The target is a phage protein.

Target sequence: MRVYIAGPMSGIPGFNRSEFHSAATLLSGDGHVVLNPAILPDGLEQREYMDICCAMIRCADGVYMLDGWENSAGARAENALAEKLGMVVMYQGDQFS

Starting minibinder: MIEKVLEIIEKMRAVVKSNSEEARRYVNELKRLKRRNDLSEEIRKIVDKLYKYAVSIFFKYAQ

Predicted complex (target, then binder):
């Protein structure tokens, strides 16, 4: 299925890109089509990033939410949008065997 | 409550590979059940773990 990766970016060294790319690799290995916002170039305004990311979420079937999202306003907004759209969210901290 | 949660999980598992949209509806039904205000702490812990299991199965098998 199509999976959007959400999580904290601003206020973290390198915009947390390594965590996004690691999650993308794992999800792709499981056969998902990954919508990874960390591939977006630097130099856009915040509203432009949010417009693109909202379009990615609306194209997704599910959300993979990285640790630390509770402390990120952007990630909290994406979590609320996923909730409103009835999307399934898998949280990185929810490891289950 | 636990019997109801397990029943919904089995329904979700039965369709997850062939009808991911129906499977998603079952997962959302489980989410509503885990958020009920009338669950004891003991039942809530069990339901929460079962919900996390259901989400993991959905992500593994849903198309």
């Amino acid at each position: 299925m199509r999976v959007y990766i959400a999580g904290p970016m601003s206020g973290i060294p390198g915009f947390n890109r390594s965590e996004f790319h690691s999650a993308a690799t794992l999800l792709s290995g499981d056969g998902h089509v990954v919508l990874n916002p960390a591939i977006l170039p630097d130099g856009l305004e915040q509203r432009e990033y949010m417009d693109i990311c909202c379009a990615m979420i609306r194209c997704a079937d599910g959300v993979y939410m990285l640790d630390g999202w509770e402390n990120s306003a952007g990630a909290r907004a994406e979590n609320a949008l996923a909730e409103k759209l009835g999307m399934v969210v898998m949280y990185q901290g929810d490891q289950f065997s | 409550m636990i019997e109801k949660v397990l029943e919904i999980i089995e329904k979700m598992r039965a369709v997850v590979k062939s009808n991911s949209e129906e499977a998603r509806r079952y997962v959302n039904e489980l989410k509503r059940l885990k958020r009920r205000n009338d669950l004891s702490e003991e039942i809530r812990k069990i339901v929460d773990k079962l919900y996390k299991y259901a989400v993991s199965i959905f992500f593994k098998y849903a198309q």

Every structure and outcome here is a computed prediction, not a measurement.

## Candidate 1

Does K52Y/Y53F/A62V weaken the starting design, our first template? Yes, predicted binding is far weaker. In the template, Lys52 forms a salt bridge with target Asp94, Tyr53 rests on target Phe96, and Ala62 grazes target Met1. The candidate loses a charge and a hydroxyl and gains bulk, but it cannot be placed reliably, and no single change can be blamed.

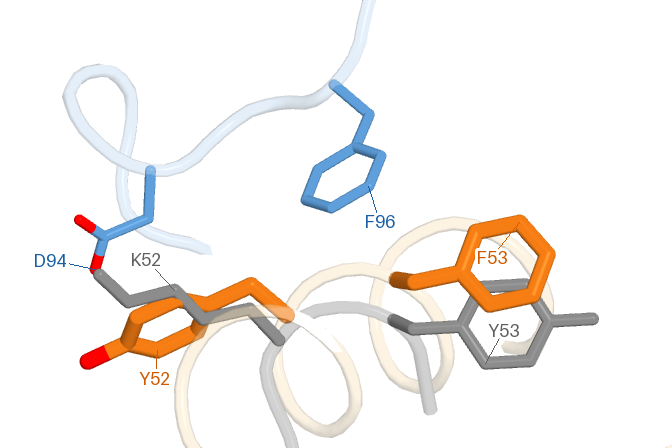
K52Y/Y53F beside target Asp94 and Phe96, with old side chains gray, new ones orange and target residues blue. Here and below, any dashes link polar atoms that lie close in one sampled model; only those that persist from model to model count as bonds in the text.

## Candidate 2

What happens when the binder carries F59Y? Predicted binding deteriorates sharply. Binder Phe59, on helix 3, nestles among target Met1, Val3, Gly62, Val63, Val88 and Met90, while its backbone hydrogen-bonds to target His32. With tyrosine, no dependable binding mode emerges, perhaps because this greasy pocket cannot accommodate a hydroxyl.

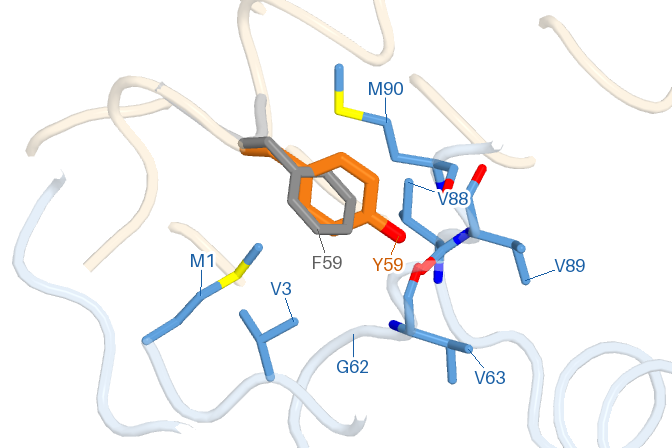
F59Y overlaid on the template's pose, among target Met1, Val3, Val63, Val88 and Met90.

## Candidate 3

Is F59M stronger, weaker or unchanged as a binder? Far weaker, by prediction, and its position on the target becomes uncertain. Methionine is still hydrophobic, so the pocket seems to need more than that: a flexible chain probably cannot replace the broad, rigid ring.

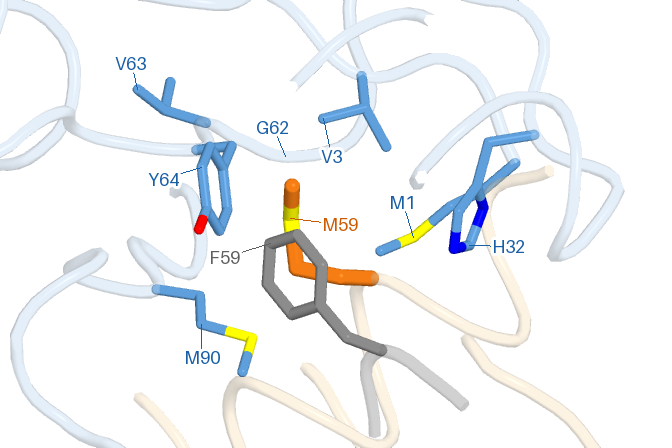
F59M overlaid on the template's pose, near target Met1, Val3, His32, Tyr64 and Met90.

## Candidate 4

How would F58I change the interaction? It is expected to weaken it greatly. Binder Phe58, also on helix 3, lies against target Met1 and Val88. The shorter, branched isoleucine may fail to span them, though the modelled complex is too uncertain to show this.

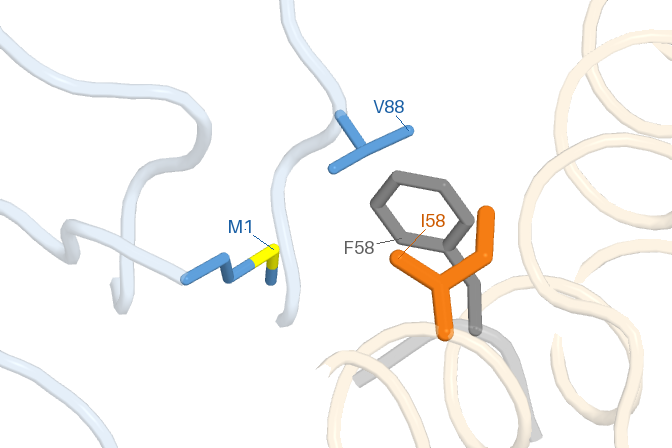
F58I beside target Met1 and Val88.

## Candidate 5

Where does F58Y rank against the template? Far below it in predicted binding, with no trustworthy placement. The ring survives, which suggests that the added hydroxyl is unwelcome near the nonpolar side chains of target Met1 and Val88.

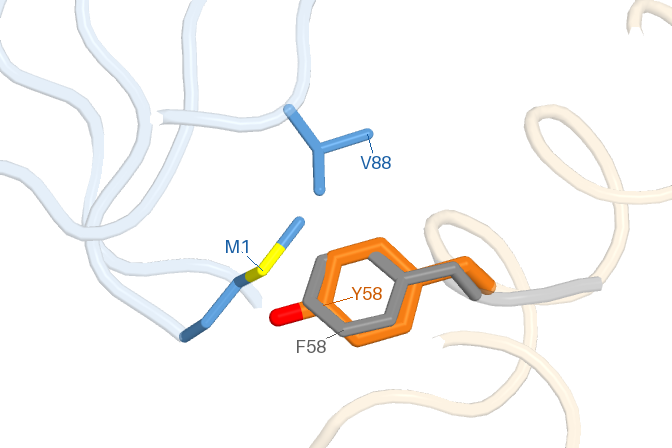
F58Y beside target Met1 and Val88.

## Candidate 6

Does K31S/K52H/F58V make a weaker binder? Yes, a much weaker one is predicted, and its contacts are unresolved. It gives up the lysines paired with target Glu83 and Asp94, along with the ring covering target Met1 and Val88. Earlier results at binder position 58 suggest that losing the ring could suffice, but F58V is not isolated here.

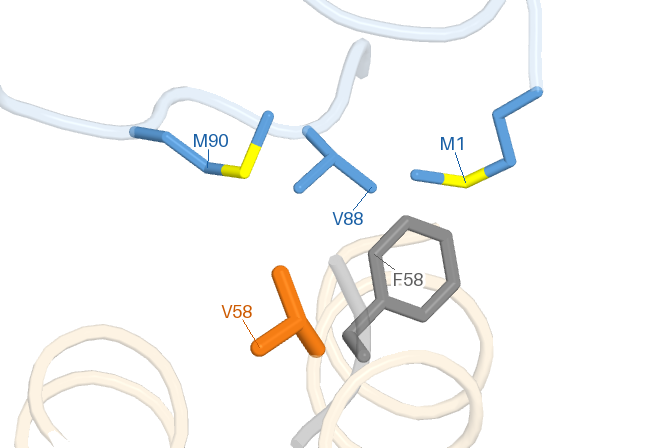
F58V near target Met1, Val88 and Met90.

## Candidate 7

What does K31R do to binding? Predicted binding stays about level, and the template keeps its lysine. Binder Lys31, on helix 2, forms a salt bridge with target Glu83, whereas arginine hydrogen-bonds to the backbone of target Met87. Either one contact offsets the other or neither contributes much.

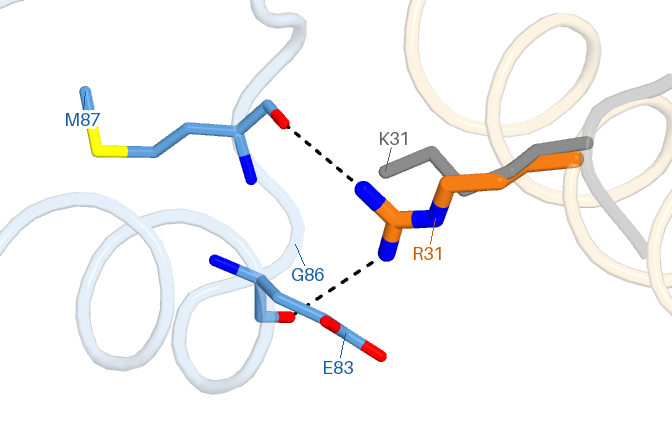
K31R near target Glu83, Gly86 and Met87.

## Candidate 8

Does R35N count as stronger, weaker or no change? Weaker, as computed. Binder Arg35, a turn further along helix 2, also pairs with target Glu83. Asparagine makes no lasting contact, probably because it lacks both the reach and the positive charge.

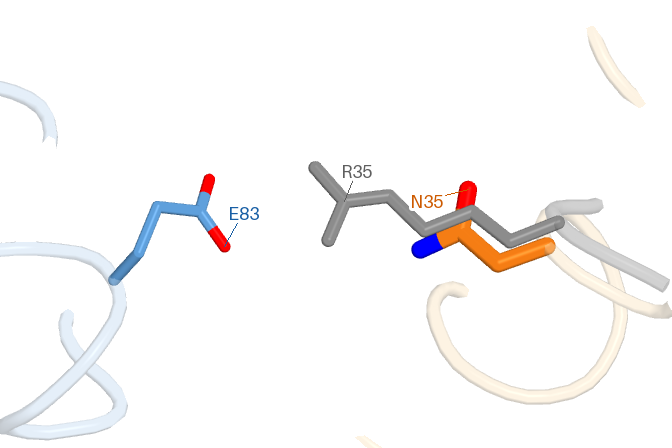
R35N with target Glu83.

## Candidate 9

How would R24K/R35I/F59L affect the interaction? It is predicted to weaken it severely, leaving no clear binding mode. Binder Arg24 normally hydrogen-bonds to the backbone of target Gly86 and leans on target Val88. Its replacement arrives with the loss of a salt bridge and the pocket-filling ring, both at positions already found sensitive, so the effects cannot be separated.

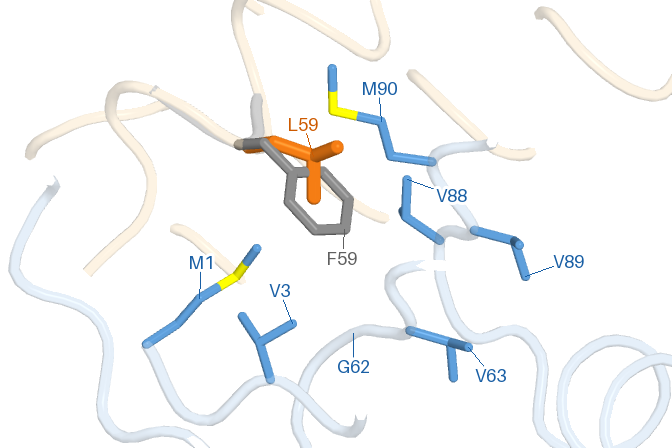
F59L overlaid on the template's pose, among target Met1, Val3, Val63, Val88 and Met90.

## Candidate 10

How should K31L be ranked? Roughly level with the template in predicted binding, so it is not adopted. Leucine loses the salt bridge to target Glu83 and finds no stable substitute. That glutamate's pairing with binder Arg35 therefore appears to matter more than its pairing with binder Lys31.

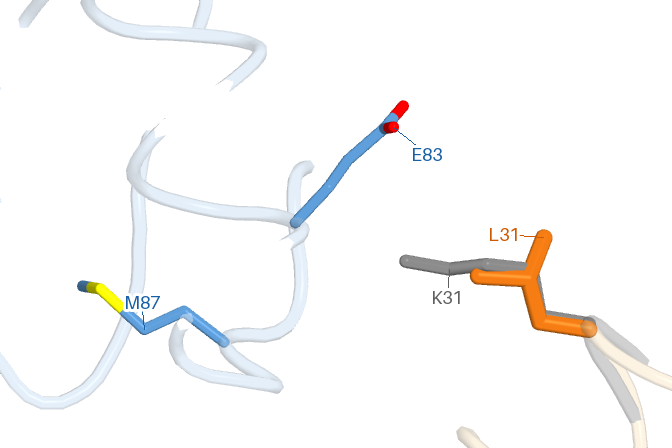
K31L near target Glu83 and Met87.

## Candidate 11

Might A62L make the binder weaker? Yes, far weaker in the prediction. Binder Ala62, in the loop after helix 3, only brushes target Met1. Leucine may crowd this edge of the interface, but without a reliable complex the contacts cannot settle the cause.

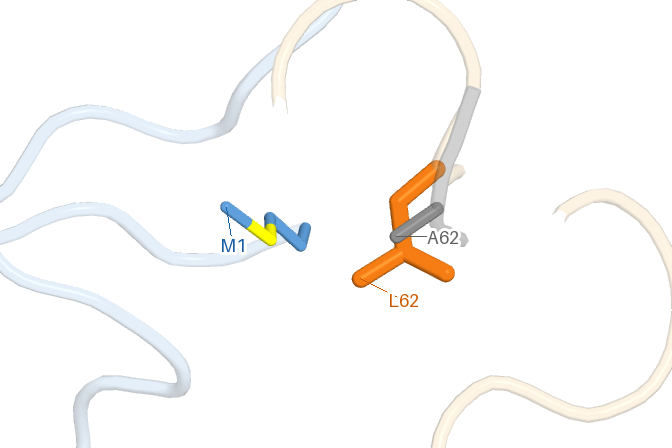
A62L beside target Met1.

## Candidate 12

What happens with R35E/Y53F/V55I? Computed binding deteriorates greatly, and the binder's placement is doubtful. Glutamate could repel target Glu83, the ring against target Phe96 loses its hydroxyl, and isoleucine may overfill the spot where binder Val55 meets target Val88 and Met90. Any of these could contribute.

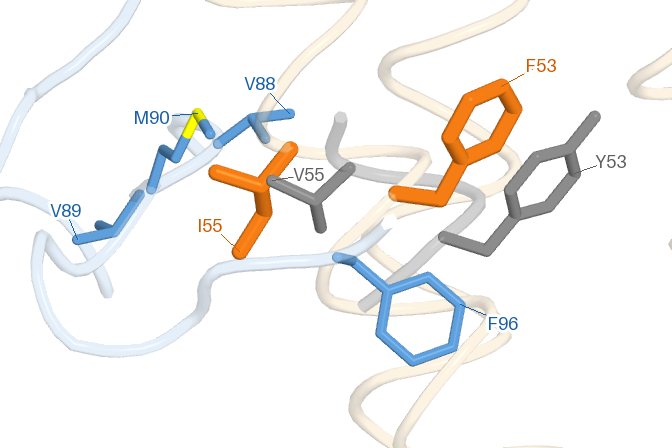
Y53F/V55I overlaid on the template's pose, near target Val88, Val89, Met90 and Phe96.

## Candidate 13

Which bin takes S56N: stronger, weaker or no change? Stronger, by prediction, and this candidate becomes the template. Binder Ser56, on helix 3, scarcely reaches target Met90. Asparagine sits against target Met90, Gln95 and Phe96 and hydrogen-bonds to the backbone of target Asp94 and Phe96. Its longer side chain, tipped with an amide that can donate and accept hydrogen bonds, seems to bridge a gap that serine cannot. Binder Ala62 also settles against target Met1.

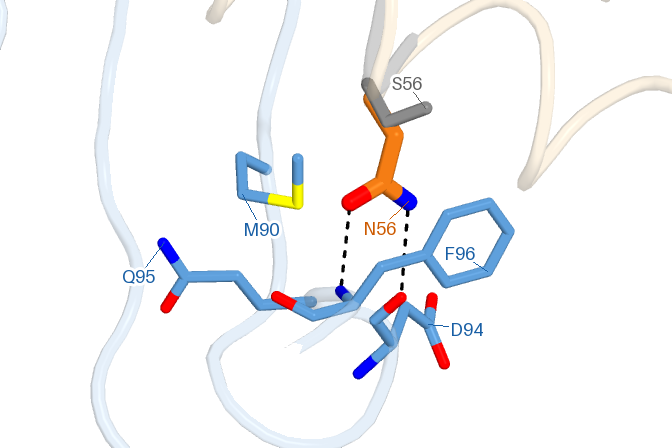
S56N with target Met90, Asp94, Gln95 and Phe96.

## Candidate 14

Does M12L/N19D/N56H weaken the new template? Yes, predicted binding is weaker. Histidine merely skims target Met90, the asparagine's hydrogen bonds disappear, and binder Ala62 loses its packing against target Met1. Binder positions 12, in helix 1, and 19, in a loop, have no persistent target contact before or after, making N56H the likeliest cause, though an unproven one.

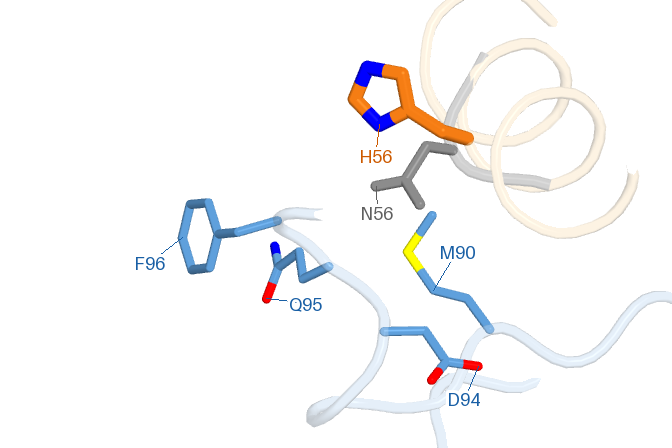
N56H with target Met90, Asp94, Gln95 and Phe96.

## Candidate 15

What becomes of binding with R24E/K31A/F59I? It is predicted to deteriorate steeply, with no well-defined complex. Glutamate cannot donate arginine's hydrogen bond to target Gly86, alanine cannot pair with target Glu83, and isoleucine puts no ring in the pocket. The single changes cast more suspicion on binder position 59 than on 31, while the share of R24E is unknown.

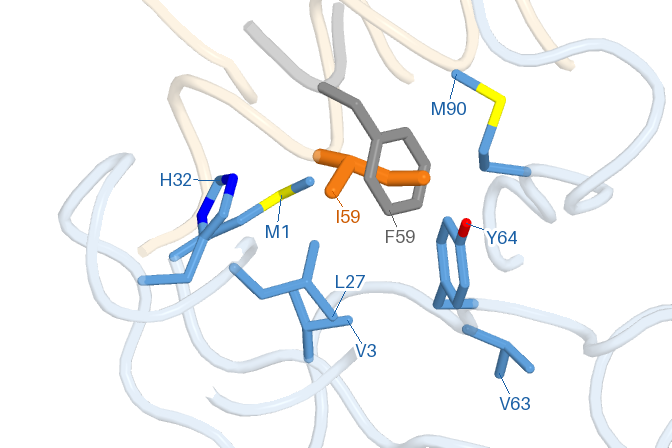
F59I overlaid on the template's pose, near target Met1, Val3, His32, Val63 and Met90.

## Candidate 16

How would V5A/E7K/R24K alter the interaction? It is expected to leave it about the same, so the template stands. Binder Lys24 keeps the contact with target Val88 but loses the hydrogen bond to target Gly86, while the two helix 1 positions stay out of the interface. That bond looks dispensable, unless the other changes mask its loss.

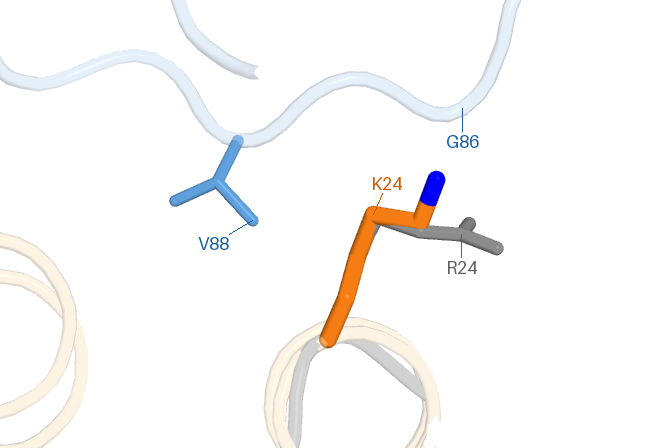
R24K beside target Gly86 and Val88.

## Candidate 17

Where does N28T/F58L/F59Y rank? Far below the template in computed binding, with no credible docked arrangement. Binder Asn28 hydrogen-bonds to the backbone of target Gly86, which threonine may not reach. Both phenylalanines are also replaced, and F59Y alone is already very damaging in the starting design, so this says little about position 28.

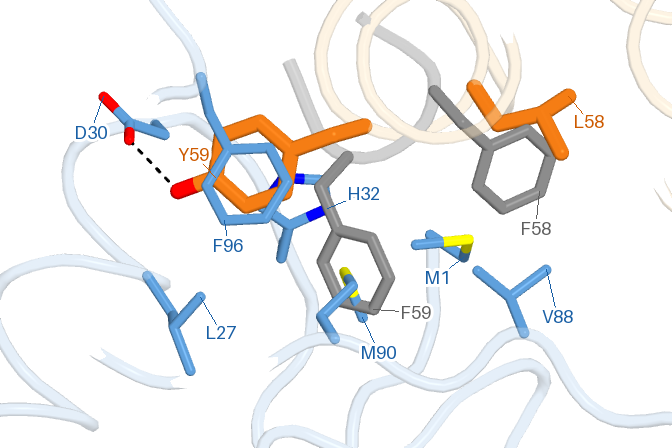
F58L/F59Y near target Met1, His32, Val88 and Met90.

## Candidate 18

Is V5A/I8T/I43E stronger, weaker or equivalent? Stronger in predicted binding, and all three changes are kept. Binder positions 5 and 8, in helix 1, and 43, in helix 3, hold no steady contact with the target before or after, so contacts do not explain the gain. These less hydrophobic residues might adjust how the helices sit together, but none can be credited alone.

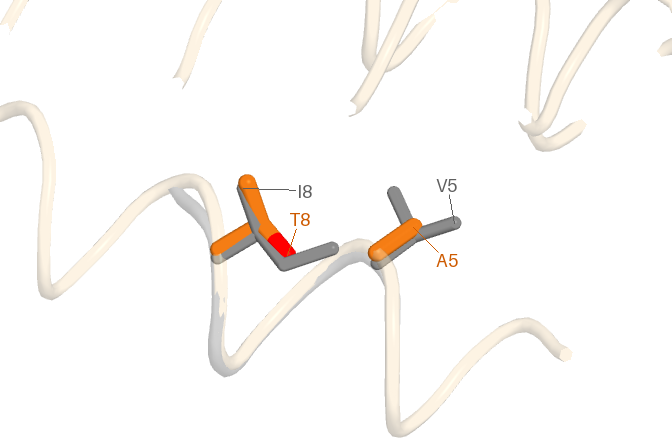
V5A/I8T, with no target residue close enough to be drawn.

## What the target favors

The best design carries V5A/I8T/I43E/S56N and is predicted to bind far better than the start, with a confidently modelled interface.

Final sequence: MIEKALETIEKMRAVVKSNSEEARRYVNELKRLKRRNDLSEEERKIVDKLYKYAVNIFFKYAQ

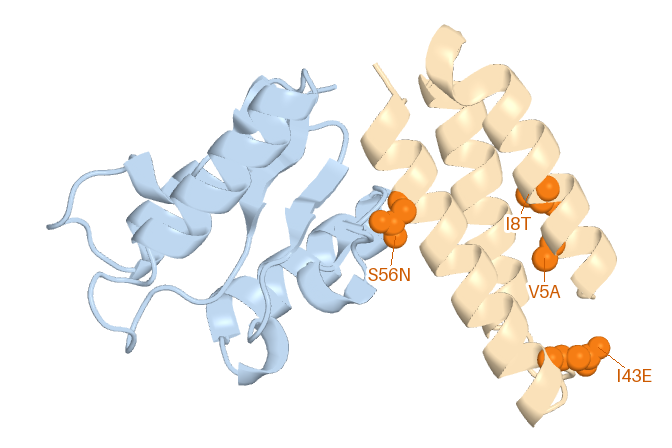
The final complex, with the target pale blue, the binder pale orange and the side chains of V5A/I8T/I43E/S56N as orange spheres.

The predictions favor a hydrophobic center on binder helix 3: Phe59 in the pocket lined by target Met1, Val3, Val63, Val88 and Met90, with binder Phe58 and Val55 alongside. Every candidate that replaces either phenylalanine fares far worse, whether with tyrosine or a nonaromatic side chain. Binder position 62 does better with alanine than with bulky leucine.

Around that center, they favor polar groups with the reach to meet a partner: binder Asn56 for the backbone of target Asp94 and Phe96, and positively charged binder Arg35 for target Glu83. Binder position 31 tolerates arginine or leucine, and 24 appears to accept lysine. Binder Asn28, Lys52, Tyr53 and Val55 change only in combinations that fare badly, so keeping them is prudent, although their individual importance remains unknown.